Our target is adenosylmethionine decarboxylase from an actinomycete, possibly one domain of it: MRLYAMDAWVRRPAVLTDVGTLRTSMYAAAEAGGATVVGEEFFVFPNGAVTGVLVLAQSHLSIHTWPELSLANVDLLSYGELRGDVVLRVLEERLDVERMNVTCIERAVG
Our binder is a nanobody of 113 residues, and this is the starting design: DVQLQASGGGSVQAGGSLRLSCVASQNVSNFDFVGWYRQVPGSQRERVALIVDDFIDYAGSVEGRFTISRDNAKNSIYLQMNNLKPEDSAVYYCRAFFGRDYWGQGTQVTVSS

The two are predicted to dock like this:
């Protein structure tokens, strides 16, 4: 299985304080990649920054936003048939990403 | 508040076709994603087809035979089912996500050999 770490610089930092849009974007991305969402937790900090996690069947998708840097840090653990490339592409489009960096790490399954 | 009404099920012989419809109480272009699922008694509900933005995905068992689409003018989501097989027999449910999940009531599809 693979762990994807995406650093995404967005064109419009207002999206990074919009927990509703971030939540629906993460749901859409996870579903597009073939995941089933089984839980969620989102927290909005006083400065508007958002930390959010979706619990996926045997996996997770998380986001941490830095509105002052126009930056979102996204973690995706891709397991089984989950298409991590699709998850990240849906997020890239929905968050209007200007520039991104992706690191991928192989994780053991046994 | 979203209401979804599924229809178009029925009985058909193997090799036949059916078109399922799901009418929404609001504009389907506003939904984050839409899909069709099916369930046989005693089993978990399974994904059949999904539209997320410009991505369309199908379960492997129906790929090439089923087509999901939407019609914004009619606030409708469709599933065209061709070359039907007895194993396609199930209750079919439409799904829409708009801040949360909304499900249609289901429509029965029965395929006889």
């Amino acid at each position: 299985m693979r762990l994807y770490a995406m650093d995404a610089w967005v064109r419009r930092p207002a999206v990074l304080t919009d927990v509703g849009t971030l939540r629906t974007s993460m749901y859409a991305a996870a579903e597009a990649g073939g995941a089933t969402v089984v839980g969620e937790e989102f927290f909005v900090f006083p400065n508007g920054a958002v930390t959010g996690v979706l619990v996926l069947a045997q996996s997770h998708l998380s986001i941490h936003t830095w509105p002052e840097l126009s930056l979102a840090n996204v973690d995706l653990l891709s397991y089984g048939e989950l298409r991590g490339d699709v998850v990240l592409r849906v997020l890239e489009e929905r968050l209007d990403v200007e520039r991104m960096n992706v690191t991928c790490i192989e994780r053991a399954v046994g | 508040d979203v209401q979804l009404q599924a229809s178009g099920g029925g009985s058909v012989q193997a090799g036949g076709s059916l078109r399922l419809s799901c009418v929404a109480s609001q504009n389907v272009s506003n939904f984050d994603f839409v899909g069709w699922y099916r369930q046989v008694p005693g089993s978990q509900r399974e994904r059949v087809a999904l539209i997320v933005d410009d991505f369309i995905d199908y379960a492997g068992s129906v790929e090439g035979r089923f087509t999901i689409s939407r019609d914004n003018a009619k606030n409708s989501i469709y599933l065209q089912m061709n070359n039907l097989k007895p194993e396609d027999s199930a209750v079919y449910y439409c799904r829409a996500f708009f801040g949360r999940d909304y499900w249609g009531q289901g429509t029965q599809v029965t395929v006889s050999s």

Adenosylmethionine decarboxylase makes the decarboxylated cofactor that cells use to build polyamines. Both chains are numbered sequentially as shown, so the nanobody numbers are not a standard antibody scheme. Please keep one caution in mind: every structure here is modelled, and every verdict on binding comes from a computed score of the interface, not from an experiment.

Now the site. Two helical stretches of the target do most of the work. One carries R23, T24, Y27, A28, E31 and A32, and runs into a small loop, G34 to T36. The other carries V86, R89, V90, E93 and R94. So we have greasy patches with charges of both signs around them.

The starting nanobody meets this with all three of its binding loops. In the first loop, D32 pairs with the target's R94, and F33 lies against Y27, A28 and E31. In the second, L50 touches E31, V52 sits on A28 and A32, D53 pairs with R94, and F55 reaches V86. In the third, R95 pairs with E31, F97 covers Y27, and the backbone of G99 hydrogen-bonds to R23. From the framework, R47 also holds E31. This is our first template, and each design is judged against the template of the moment.

We begin in the second loop with D53P. Given this change, the variant is expected to fall far short of the template in binding the target. D53 forms a salt bridge with the target's R94. Proline has no charge to offer that arginine, which probably matters here, and the model finds no placement it trusts. The template stays.

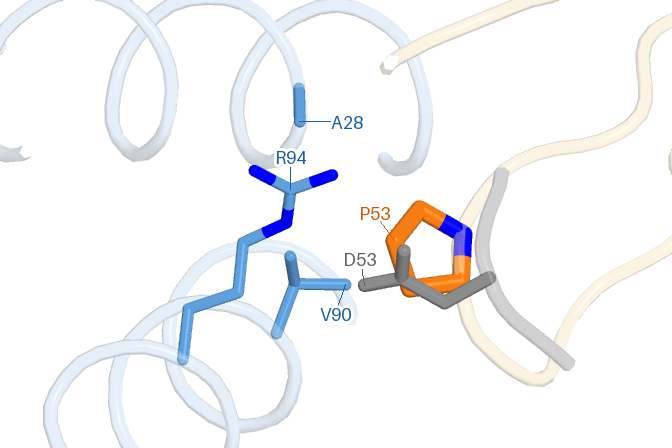
Close-up of D53P laid onto the earlier design's pose, with the old side chain in gray, the new one in orange, and target residues A28, V90 and R94 in blue. In every panel, a dashed line is a polar contact in that particular model; the text follows the consensus of the predictions, so the two can differ.

Next, two changes together: D32T in the first loop and R95Y in the third. The pair renders the binder far less potent, by prediction, at binding the target. D32 pairs with the target's R94 and R95 with its E31, so both salt bridges lose their binder half at once. That likely hurts, but we can't say which loss weighs more. The template stays.

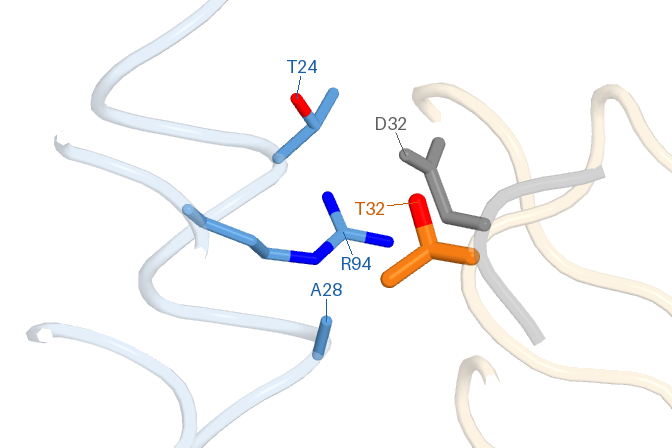
Close-up of D32T laid onto the earlier design's pose, with target residues T24, A28 and R94.

Now V52T, in the second loop. Flag on V52T: a large predicted affinity loss. V52 rests on the target's A28 and A32, two small greasy residues. Threonine is close to valine in size but brings a polar hydroxyl, and that polarity is the likely problem. No reliable pose comes back, and we keep the template.

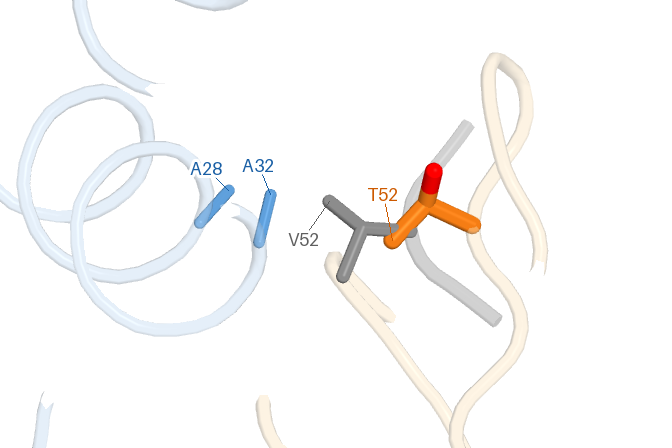
Close-up of V52T laid onto the earlier design's pose, with target residues A28 and A32.

The next design carries F33L, in the first loop. Our model suggests that F33L strongly hinders recognition of the target. F33 lies across Y27, A28 and E31. Leucine is still greasy, but it is smaller and has no aromatic ring to set against Y27, which may be why the model loses confidence in the complex. The template is unchanged.

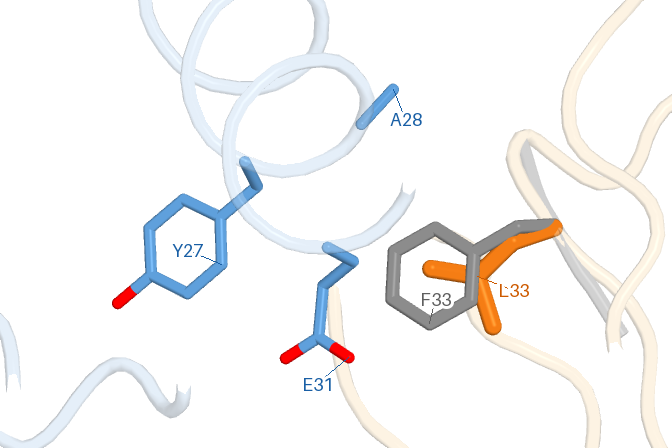
Close-up of F33L, with target residues Y27, A28 and E31.

Here we have D53E in the second loop with F97E in the third. Mutant D53E plus F97E; target binding, as predicted, greatly diminished. The first change keeps the negative charge that faces R94. The second swaps an aromatic ring resting on the target's Y27 for a charged chain, and that looks the more disruptive of the two, although nothing here separates them. We go on with the same template.

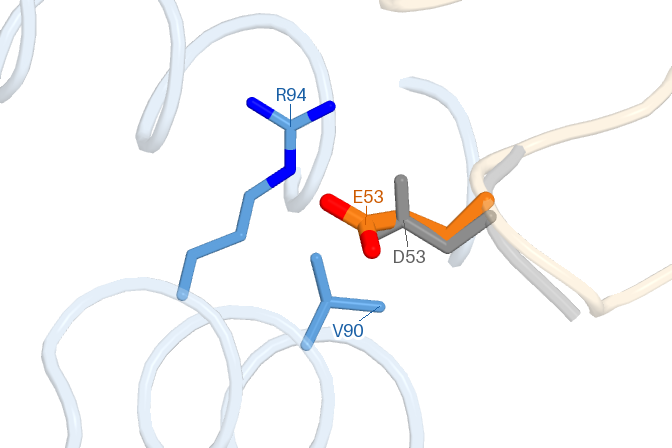
Close-up of D53E laid onto the earlier design's pose, with target residues V90 and R94.

D53E returns, this time with F55E, its neighbor in the second loop. The double variant of the binder loses a great deal of affinity in the prediction. F55 sits on the target's V86, and a charged glutamate is a poor match for a greasy valine. D53E is present in both of these failed pairs, so it may contribute too. The template stays.

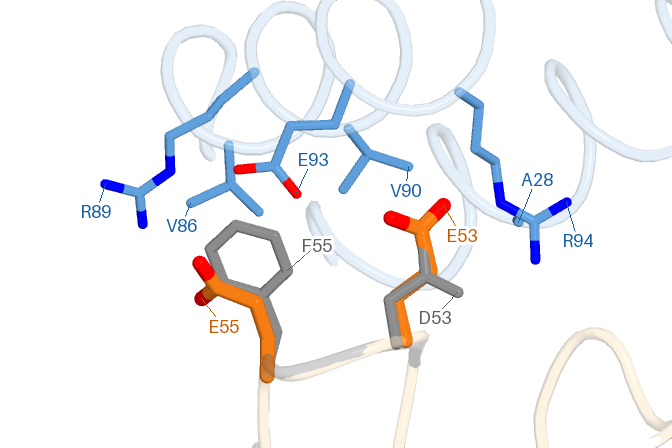
Close-up of F55E and D53E laid onto the earlier design's pose, with target residues A28, V86, R89, V90, E93 and R94.

Staying at position 55, we take F55S together with G99E in the third loop. Given these changes, the variant is expected to fall short of the template in binding the target, though not by the wide margins we have been seeing. S55 no longer touches the target steadily, while E99 keeps its backbone hydrogen bond to R23. Serine is probably too small and polar to replace the phenylalanine. D32 gains a packing contact with R94, but the design still ranks lower, and the template holds.

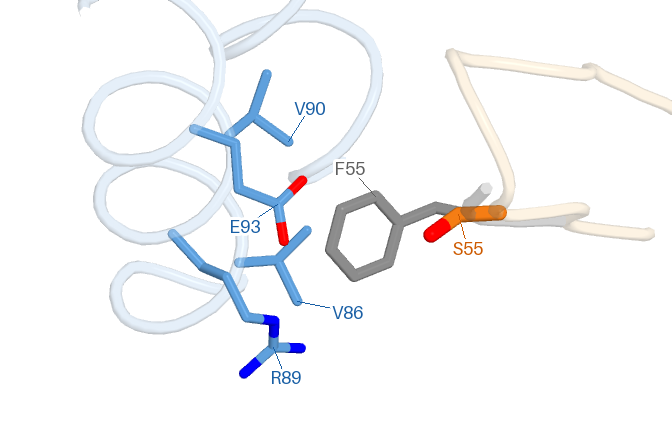
Close-up of F55S, with target residues V86, R89, V90 and E93.

Next come F33Y in the first loop and D54P in the second. Together they render the binder, in the model, far less potent at binding the target. Tyrosine keeps the ring that faces Y27 and adds a hydroxyl; D54 has no steady contact to lose. Proline does stiffen a backbone, so D54P could be the culprit, but the contacts don't settle it. The template remains.

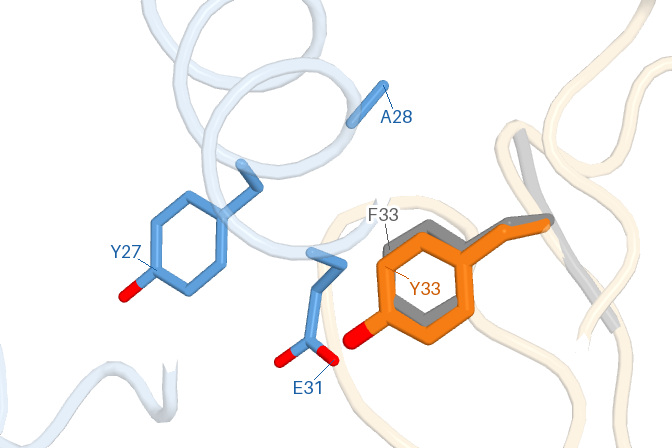
Close-up of F33Y laid onto the earlier design's pose, with target residues Y27, A28 and E31.

Now D32E, on its own, in the first loop. Flag on D32E: a predicted affinity gain. Glutamate is one carbon longer and carries the same charge. It keeps the salt bridge and the backbone hydrogen bond to R94, and it still packs on T24. The listed contacts are identical, so they don't explain the gain. E32 goes into the template.

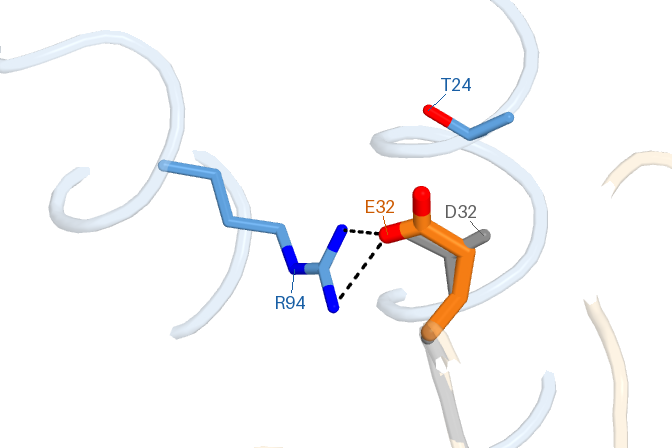
Close-up of D32E, with target residues T24 and R94.

From this new template we try E32K with G99K. Our model suggests that the pair severely hinders recognition of the target. At position 32 the charge flips, so a lysine now faces the target's R94, and like charges repel. K99 adds a second positive charge near R23, which may make things worse. The two effects aren't separated, and the template stays with E32.

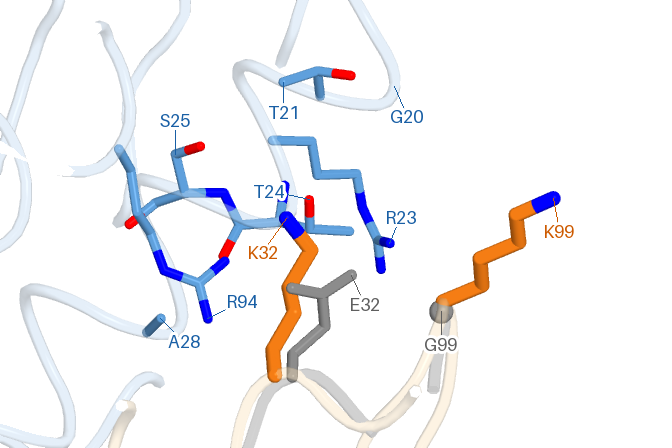
Close-up of E32K and G99K laid onto the earlier design's pose, with target residues G20, T21, R23, T24, S25, A28 and R94.

Next, N30D in the first loop with F55Y in the second. Mutant N30D plus F55Y; target binding enhanced, according to the prediction. Position 30 has no steady contact before or after. Position 55 packs on V86, R89 and V90 in both versions, so tyrosine keeps the aromatic surface there. The contacts don't tell us where the gain comes from, or which change brings it. Both enter the template.

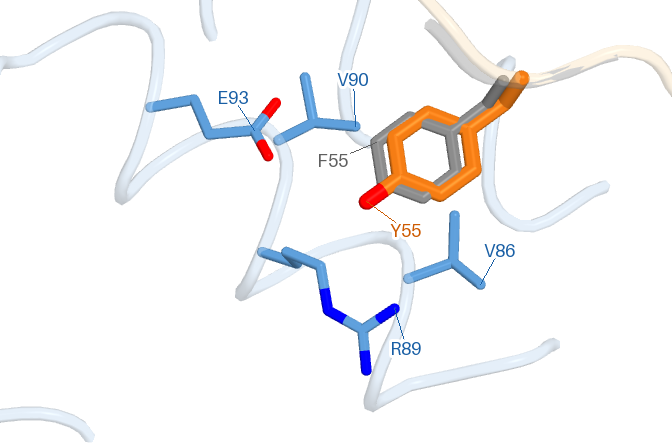
Close-up of F55Y, with target residues V86, R89, V90 and E93.

Now F97K, alone, in the third loop. The F97K variant of the binder loses much of its predicted affinity. F97 covers the target's Y27, and lysine trades that ring for a flexible charged chain. The loss of aromatic contact is the likely reason, and the modelled complex is no longer dependable. We keep the template.

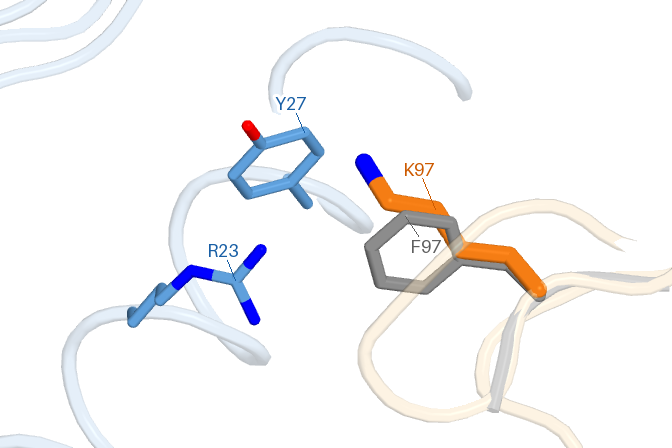
Close-up of F97K laid onto the earlier design's pose, with target residues R23 and Y27.

The next design takes position 32 back to aspartate, E32D, and adds D57N in the second loop. Given these changes, the variant is expected to surpass the template in binding the target. D32 keeps every contact that E32 has. D57 gives up a salt bridge with the target's R83, and N57 instead hydrogen-bonds to the backbone of E31. R47 also gains contact with G34. Perhaps the neutral asparagine suits the spot near acidic E31 better, but the pair is untested apart. Both changes carry forward.

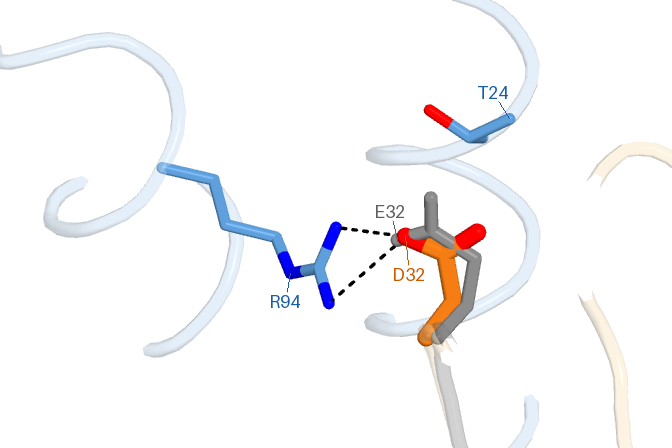
Close-up of E32D, with target residues T24 and R94.

D32E comes round again, now with R95V in the third loop. The pair renders the binder far less potent, on the model's estimate, at binding the target. V95 cannot pair with E31 and makes no steady contact. E32 keeps its salt bridge to R94 but loses the backbone hydrogen bond and T24, and the whole pose shifts. Losing the positive charge at 95 is a plausible cause, though not an isolated one. The template stands.

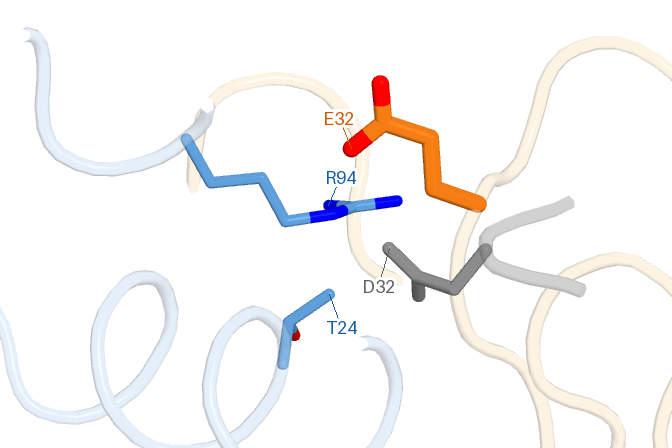
Close-up of D32E, with target residues T24 and R94.

Now L50A, in the second loop. Flag on L50A: a possible affinity gain, by prediction. L50 packs on the target's E31, and A50 still does. What's new is a hydrogen bond from the binder's Y37, in the framework, to that same E31. Trimming a bulky greasy side chain beside a charged residue may leave room for this. A50 joins the template.

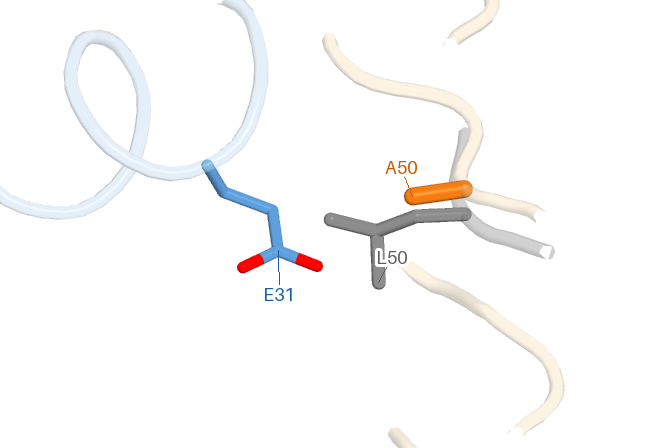
Close-up of L50A, with target residue E31.

Next, N57D with G99R. Our model suggests that the two together badly hinder recognition of the target. N57D gives up the side chain that hydrogen-bonds to E31's backbone, yet earlier templates carry D57 and still hold their pose. That makes G99R, a large positive residue near the target's R23, the likelier suspect, though it is not proven. The template keeps N57 and G99.

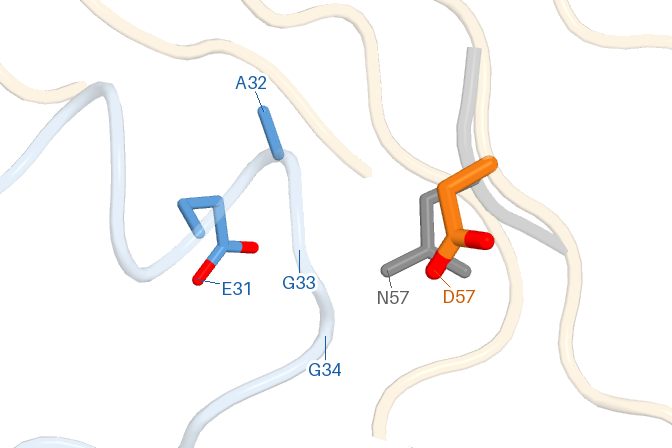
Close-up of N57D laid onto the earlier design's pose, with target residues E31, A32, G33 and G34.

Two third-loop changes follow, R95G and G99V. Mutant R95G plus G99V; target binding sharply diminished in the prediction. G95 has no side chain, so the salt bridge to E31 cannot form, and that is the plainest explanation. What V99 adds can't be read from this pair. The template is unchanged.

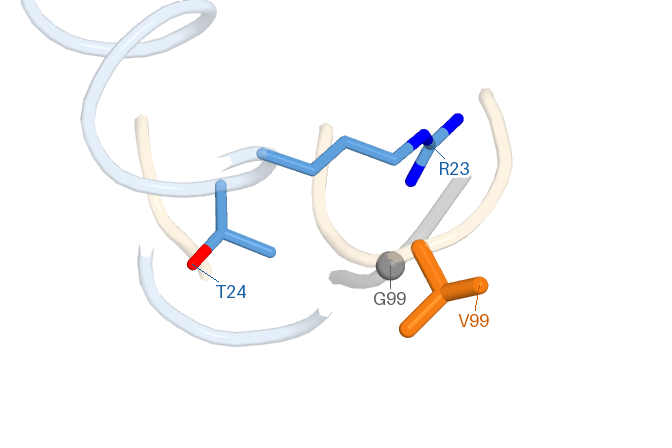
Close-up of G99V laid onto the earlier design's pose, with target residues R23 and T24.

And D32K, alone, in the first loop. The D32K variant of the binder loses affinity heavily, as modelled. D32 holds R94 with a salt bridge and a backbone hydrogen bond. Lysine puts a positive charge in front of a positive charge, so repulsion is the likely reason. The template stays as it is.

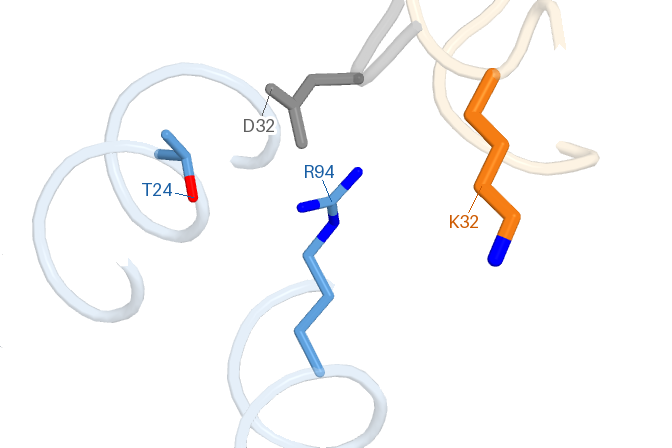
Close-up of D32K laid onto the earlier design's pose, with target residues T24 and R94.

That ends the series, and the best design is the template we now hold, with N30D, L50A, F55Y and D57N relative to the start: DVQLQASGGGSVQAGGSLRLSCVASQNVSDFDFVGWYRQVPGSQRERVAAIVDDYINYAGSVEGRFTISRDNAKNSIYLQMNNLKPEDSAVYYCRAFFGRDYWGQGTQVTVSS

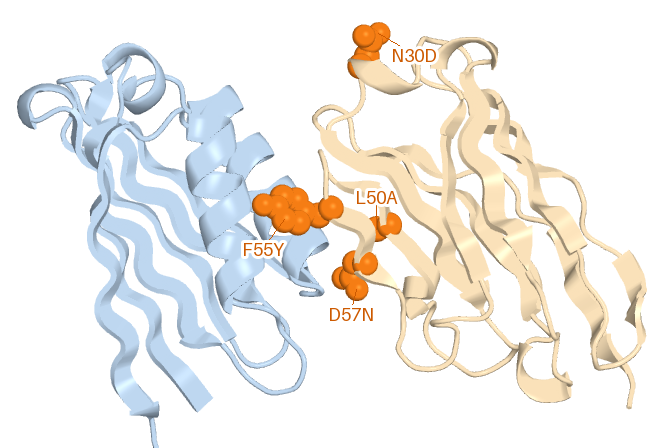
The whole final complex, with the target in pale blue, the binder in pale orange, and the side chains that differ from the start as orange spheres.

It is predicted to bind far better than the starting design, and its modelled interface is a confident one. Y55 now also reaches E93, with a hydrogen bond as well as packing.

So what does this target want from a binder, as far as the predictions go? Opposite R94, they favor a negative charge at position 32. Aspartate and glutamate both serve there, and lysine alone does great harm. Aspartate at 53 also faces R94; proline fails there, and glutamate appears only in failed pairs.

Over Y27 and A28, they favor aromatic rings at 33 and 97. Leucine at 33 and lysine at 97 each fail alone, while tyrosine at 33 remains unresolved. Position 52 wants a greasy side chain such as valine, not threonine. Position 55 does well with phenylalanine or tyrosine against V86 and V90, and the designs with serine or glutamate there do worse, always alongside a second change.

Around E31, the final model gathers R47, R95, Y37 and N57, with a small alanine at 50. Every replacement of R95 accompanies a large loss, but never on its own, so keep it without calling it proven. The same doubt covers G99: each substitution there sits in a losing pair, and glycine is the cautious choice.

In short, the predictions favor matching each charge with its opposite, keeping rings over the greasy patch, and avoiding positive charge near R94 and, more tentatively, near R23.